Designing a minibinder against Cytomitobacter phosphoglycolate phosphatase

The target is phosphoglycolate phosphatase from Cytomitobacter, possibly a single domain of it.

Target sequence: MKPTLVLWDWLGTIENPENAHTFIMNRLLKKHTGKIFEITQQKELSQYWNQISIAMRNVIKAQFPLELERSSTWVSPYAVSLMKYFKQNNIPQCIISNGSGQEIRDQVNELRWDYFDMIIGSEDGFKPKPNPGSVLNLCKKYKLKNDHNIWFIGDSEQDMEFAMHAQIKGIKVKDGLTIVWDMLNEHVK

Starting binder, 67 residues: MRDYENMTVEELLDLYRRAAARYKERRERAAADGDSSAEEVKRARAEVRRVYIWLFLAKLDDGSLDQ

A model of the two together, with the target as the first chain:
Amino acid sequence: MKPTLVLWDWLGTIENPENAHTFIMNRLLKKHTGKIFEITQQKELSQYWNQISIAMRNVIKAQFPLELERSSTWVSPYAVSLMKYFKQNNIPQCIISNGSGQEIRDQVNELRWDYFDMIIGSEDGFKPKPNPGSVLNLCKKYKLKNDHNIWFIGDSEQDMEFAMHAQIKGIKVKDGLTIVWDMLNEHVK
Amino acid sequence: MRDYENMTVEELLDLYRRAAARYKERRERAAADGDSSAEEVKRARAEVRRVYIWLFLAKLDDGSLDQ
Repeated sequence: MKPTLVLWDWLGTIENPENAHTFIMNRLLKKHTGKIFEITQQKELSQYWNQISIAMRNVIKAQFPLELERSSTWVSPYAVSLMKYFKQNNIPQCIISNGSGQEIRDQVNELRWDYFDMIIGSEDGFKPKPNPGSVLNLCKKYKLKNDHNIWFIGDSEQDMEFAMHAQIKGIKVKDGLTIVWDMLNEHVK
Repeated sequence: MRDYENMTVEELLDLYRRAAARYKERRERAAADGDSSAEEVKRARAEVRRVYIWLFLAKLDDGSLDQ
């Protein structure tokens, strides 16, 4: 079923230049070769790149920085798709990071995002992950029980330990976050 | 404006490391000084990200993306 609250890590999950780069490259490769690419790891890209003519590589390289600046240079488009889905379904979202909360708030403001109810960073009065204190506080705020209806989406083993200590569902993501969609779709069918 | 397009992976990696160090320094200064340094942090962050784009393209061309 759908979660009642979604908690995000920032670095390595939302802030993910590799995802931003491969996403734009997939689009440019489709535009210029006619083939669909779903590359989510930079190392996979090298094998396809070597099969492309130098002339075509030069065209794609000229376009890549322009397309990336038009979108986002550092944010995972896969995370943005999920943020939009959760907002459209009235699921509250928060960020919990061991990095600077103010730096994250500044970036969210630059992006003009309105997805997040709270952003909790290192200076915001909680012990760092994997200490569960931030989740327990959010549960009080939302009048929720800390259980597996609360999802923590992160990229590291520390994130999963954090979710375990908090007694919520930890989702360790890689490769463009498809596992999160798989979990959402399991209960729709 | 720098000519990133013609730089080697080694040159871009060196530039990236220096830009990353400047960004870290600006973040630490801004944490101490409050909002007065916010625009410097934003510019330093943008520079790191700009260099990273060209480092990615250079690594793609020379086959070193997984290094």

The site is mostly helical. It combines a largely hydrophobic surface on the target (Met25, Leu45, Trp49, Phe64, Leu68) with an acidic patch (Glu103, Asp106, Glu110), and the starting binder meets it mainly through its second helix. All structures and binding effects here are computed, not measured in a laboratory. Each candidate is made from the template, meaning the best design so far, and compared with it.

1. Predicted affinity after R45M/W54L/L57A/L65E is sharply reduced. In the template, binder Arg45 forms a salt bridge with target Glu110, while Trp54, Leu57 and Leu65 rest against target Pro65, Phe64 and Leu45, among others. The candidate has no reliable pose. Losing a charge pair and hydrophobic bulk together is a plausible cause, but no single edit can be blamed.

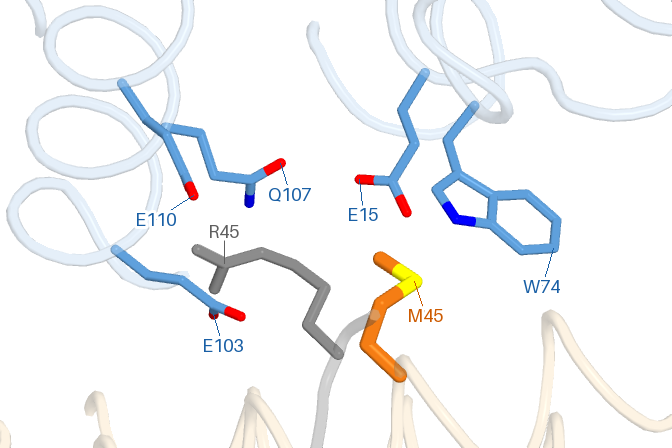
R45M near target Glu103, Gln107 and Glu110, with the old side chain gray, the new one orange and target residues blue. Dashes in these pictures mark polar contacts in a single prediction; the text goes by what most predictions agree on, which may be fewer bonds.

2. The prediction for F56I/L57M/L60I/L65Q is that binding is far down. All four binder residues cover the hydrophobic surface, with Phe56 against target His21 and Phe64, and Leu60 against Leu45 and Trp49. No dependable pose emerges. Three replacements are still nonpolar, so shape may matter as well as hydrophobicity.

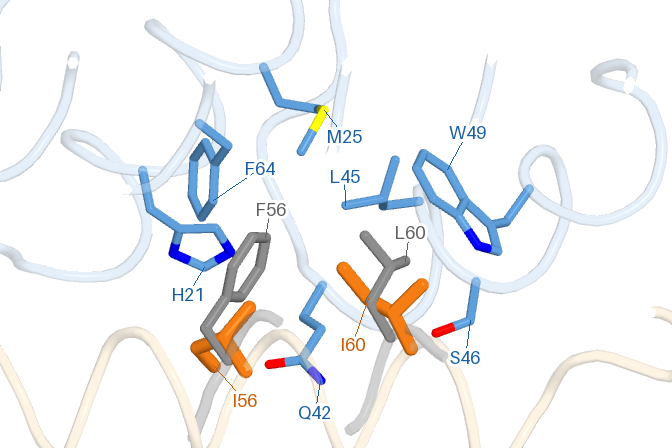
F56I and L60I with target His21, Leu45, Trp49 and Phe64.

3. Computed against the template, F56Y is positive for binding. This second-helix ring keeps target His21 and Phe64, trades Gln42 and Leu45 for Met25, and now hydrogen-bonds to Thr22, including its backbone. The added hydroxyl probably anchors the ring at the polar edge of the surface. Binder Val48 also gains target Trp74, although contacts with Glu110 and Gln107 are lost elsewhere. F56Y enters the template.

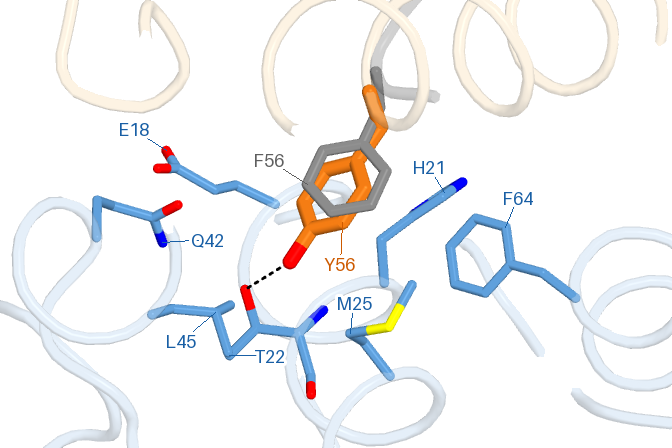
F56Y with target His21, Thr22, Met25 and Phe64.

4. Modelled binding strength for Y56S seems far lower than for the template. Serine hydrogen-bonds to target His21, but the ring's packing and the bonds to Thr22 disappear. A hydroxyl on so short a side chain apparently cannot substitute for tyrosine.

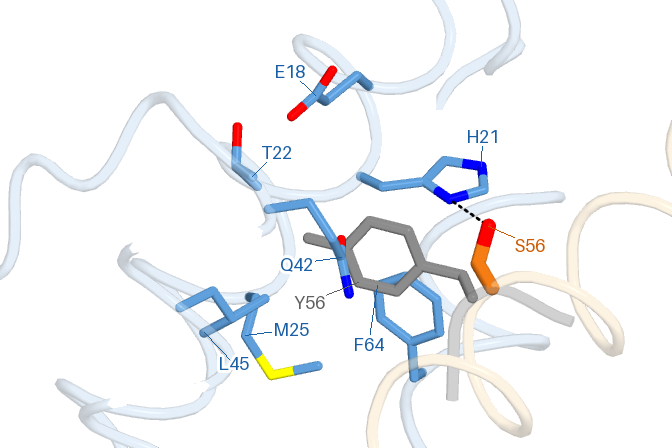
Y56S with target His21, Thr22 and Met25.

5. Y56R on the binder puts predicted binding well below the template. Arginine touches target His21 and hydrogen-bonds to Gln42, but leaves Thr22, Met25 and Phe64, and the pose moves. A flexible, charged chain seems a poor match for the space the ring fills.

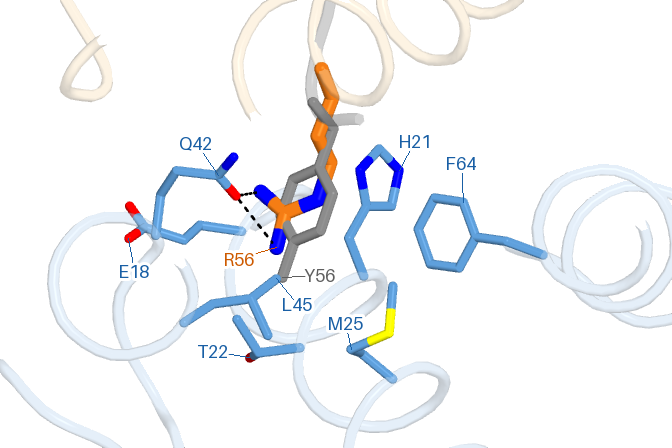
Y56R with target His21, Thr22, Gln42 and Phe64.

6. Computed affinity after D61E is improved. Binder Asp61, late in the second helix, hydrogen-bonds to target Trp49 and pairs with target Lys61. The longer glutamate gives up both and bonds to Asn50 through its backbone. Meanwhile binder Glu5 takes over the salt bridge, and Tyr52 and Leu60 gain hydrogen bonds to target Glu18 and Ser46. The benefit may come from this wider resettling. D61E is carried forward.

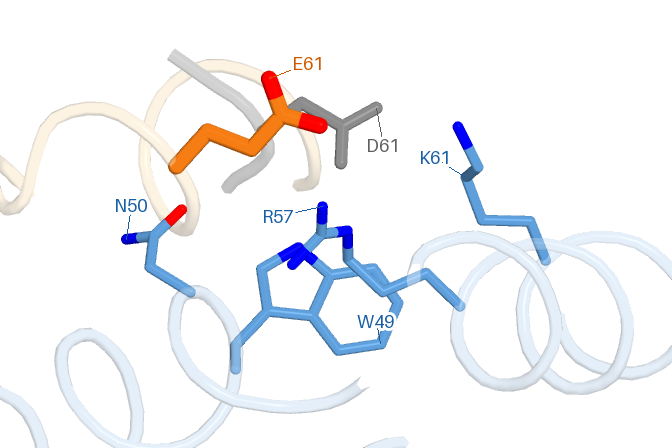
D61E with target Trp49, Asn50 and Lys61.

7. For L65E, the predicted call is that binding is down. Binder Leu65, in the terminal loop, lies against target Glu18 and Gln42, whereas glutamate finds no lasting partner. Lost packing and repulsion from Glu18 are likely reasons. The salt bridge from binder Glu5 also goes, and new contacts with target Glu103 do not compensate.

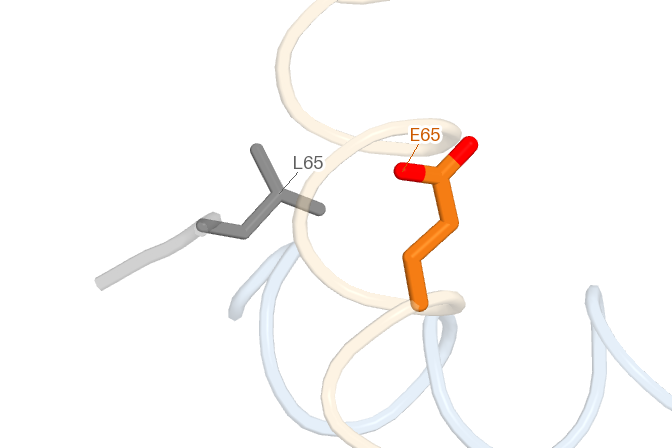
L65E, with the old binder laid onto the new pose and no target residue near enough to draw.

8. Computed against the template, R49W/Y52H/Y56Q/L60K is strongly negative for binding. The original binder residues line the second helix: Arg49 meets target Trp74, Tyr52 meets Pro17 and His21, Tyr56 bonds to Thr22, and Leu60 sits among Met25, Leu45 and Trp49. The candidate cannot be placed with confidence. Removing both tyrosines and putting a charge on a nonpolar surface could each contribute.

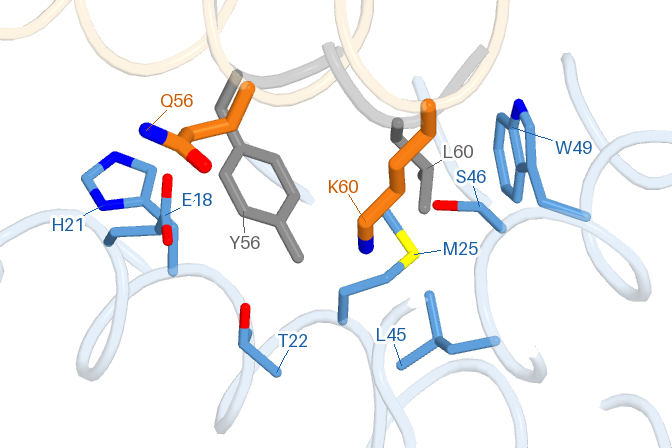
Y56Q and L60K laid onto the earlier design's pose, with target Thr22, Met25, Leu45 and Trp49.

9. Predicted binding strength for V48A/Y52W/Y56S/E61F falls far short of the template's, and the pose is uncertain. The edits shrink binder Val48 beside target Trp74, enlarge the ring beside Pro17, remove the ring beside Thr22 and take an acid from near Lys61. Y56S is costly alone and may suffice to explain this, leaving the other edits unjudged.

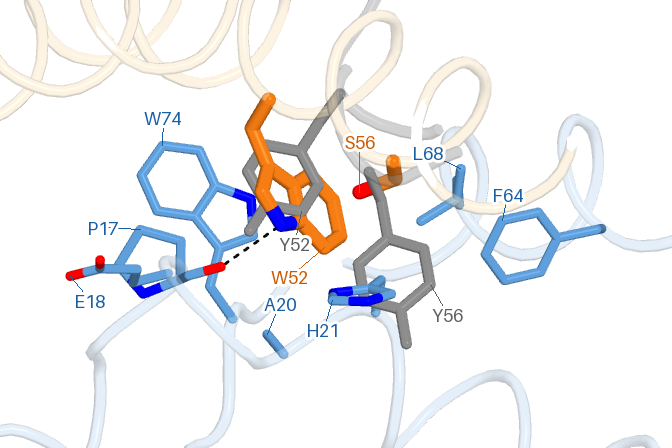
Y52W and Y56S with target Pro17, His21, Phe64 and Trp74.

10. G63N on the binder brings modelled binding down relative to the template. Loop residue Gly63 only grazes target Ser46, and asparagine merely brushes Ser46 and Gln42. Yet the pose shifts, breaking binder Leu60's hydrogen bond to Ser46 and Glu5's salt bridge. The loop may need a backbone shape that glycine adopts more easily.

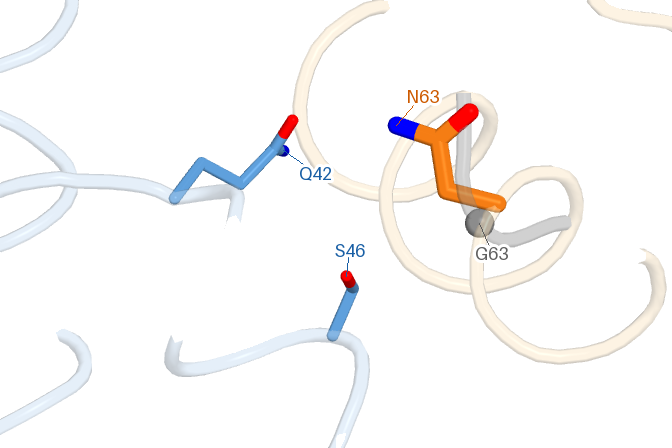
G63N with target Gln42 and Ser46, the old binder laid onto the new pose.

11. Expected affinity after E61K is greatly reduced, and no trustworthy pose remains. Binder Glu61's hydrogen bond to target Asn50 uses the backbone, which lysine also has, so that contact does not explain the loss. More likely, the reversed charge is repelled by nearby target Lys61.

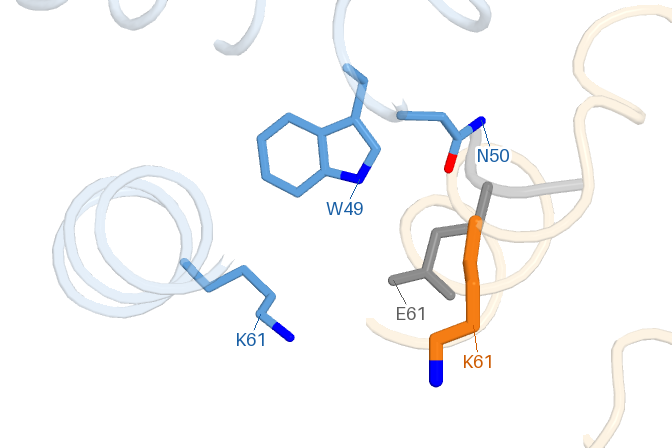
E61K laid onto the earlier design's pose, with target Trp49, Asn50 and Lys61.

12. The computed verdict on R27N is that binding is down. Binder Arg27, in the first helix, forms a salt bridge with target Glu103. Asparagine still touches that residue but is neutral, which suggests that the charge matters at the acidic patch.

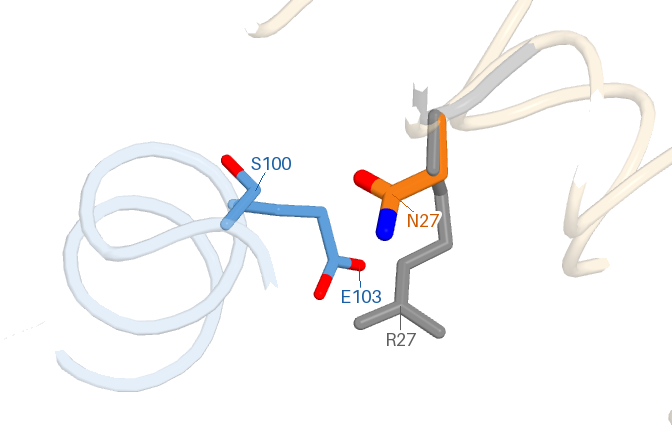
R27N with target Ser100 and Glu103, the old binder laid onto the new pose.

13. Computed against the template, E5W/Y52S/I53R/E61H is heavily negative for binding, with no credible pose. The binder loses two acids near target Lys61 and the ring against Pro17 and His21. Arginine also replaces Ile53, which nestles against target Phe64, Pro65 and Leu68. Any of these could be responsible.

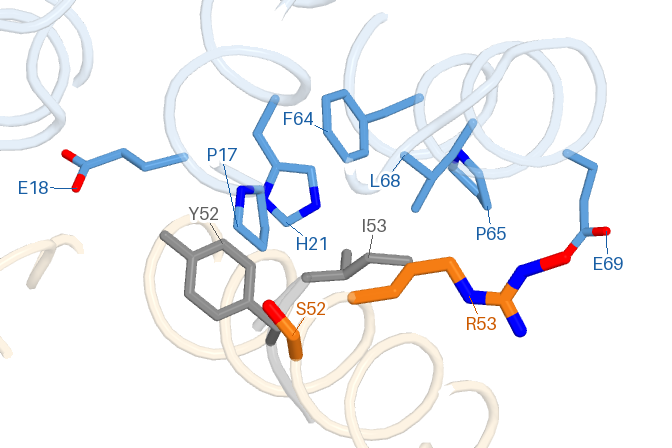
I53R and Y52S with target Pro17, His21, Phe64 and Leu68.

14. Predicted binding strength for Y23K/R29E/D35G/D66G seems higher than for the template. Binder Tyr23 has no steady contact in the template, whereas lysine forms a salt bridge with target Glu103. Binder Asp66 sits near the like charges of target Glu18 and Asp175, and glycine removes that charge and bonds to Glu18 through its backbone. Binder Arg27 and Arg45 add salt bridges to Asp106 and Glu103, while positions 29 and 35 make no lasting contact before or after. Better charge matching is the likely explanation, though no edit is isolated. All four are kept.

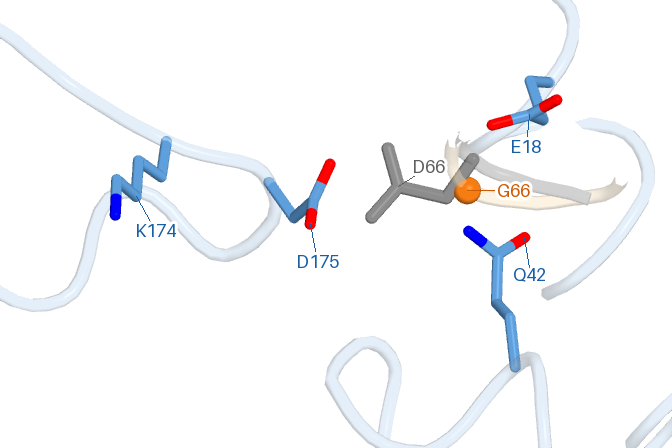
D66G with target Glu18, Gln42, Lys174 and Asp175.

15. Y56L on the binder leaves predicted binding far below the template. Leucine retains target His21 and Phe64 and reaches Gln42, but loses Glu18, Met25 and the hydrogen bonds to Thr22. Hydrophobic bulk alone appears insufficient here.

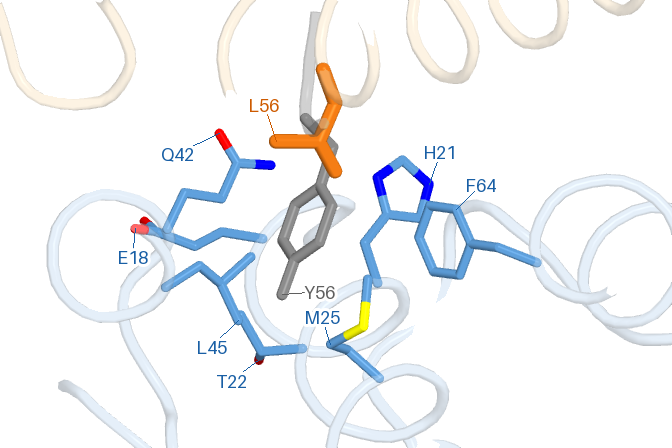
Y56L with target His21, Thr22, Met25 and Phe64.

The best design overall is candidate 14, which carries Y23K/R29E/D35G/F56Y/D61E/D66G. It is predicted to bind far better than the start, with a confidently modelled interface.

Final sequence: MRDYENMTVEELLDLYRRAAARKKERREEAAADGGSSAEEVKRARAEVRRVYIWLYLAKLEDGSLGQ

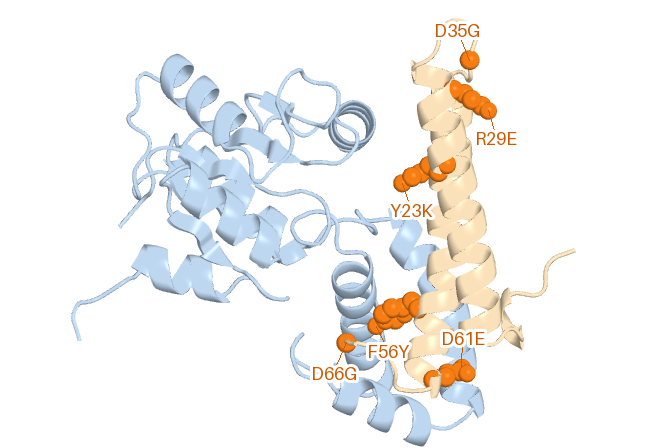
The final complex, with the target pale blue, the binder pale orange and side chains that differ from the start as orange spheres.

On this target, the predictions most clearly favor tyrosine at binder position 56, with its ring against target His21, Met25 and Phe64 and hydrogen bonds to Thr22. Phenylalanine does less well, and serine, arginine and leucine do much worse. Around it, binder Val48, Tyr52, Ile53, Leu57 and Leu60 supply aromatic and aliphatic packing, although none is tested alone.

The predictions also favor complementary charge at both ends of the interface. Binder Lys23, Arg27, Arg45 and Arg49 face the target's acidic patch, while binder Glu5 and Glu61 both pair with target Lys61 in the final model. In the binder's terminal loop, they favor glycine at 63 and leucine at 65. They argue against a positive charge at binder position 61, acids near target Glu18, and replacing several interface residues of the second helix at once.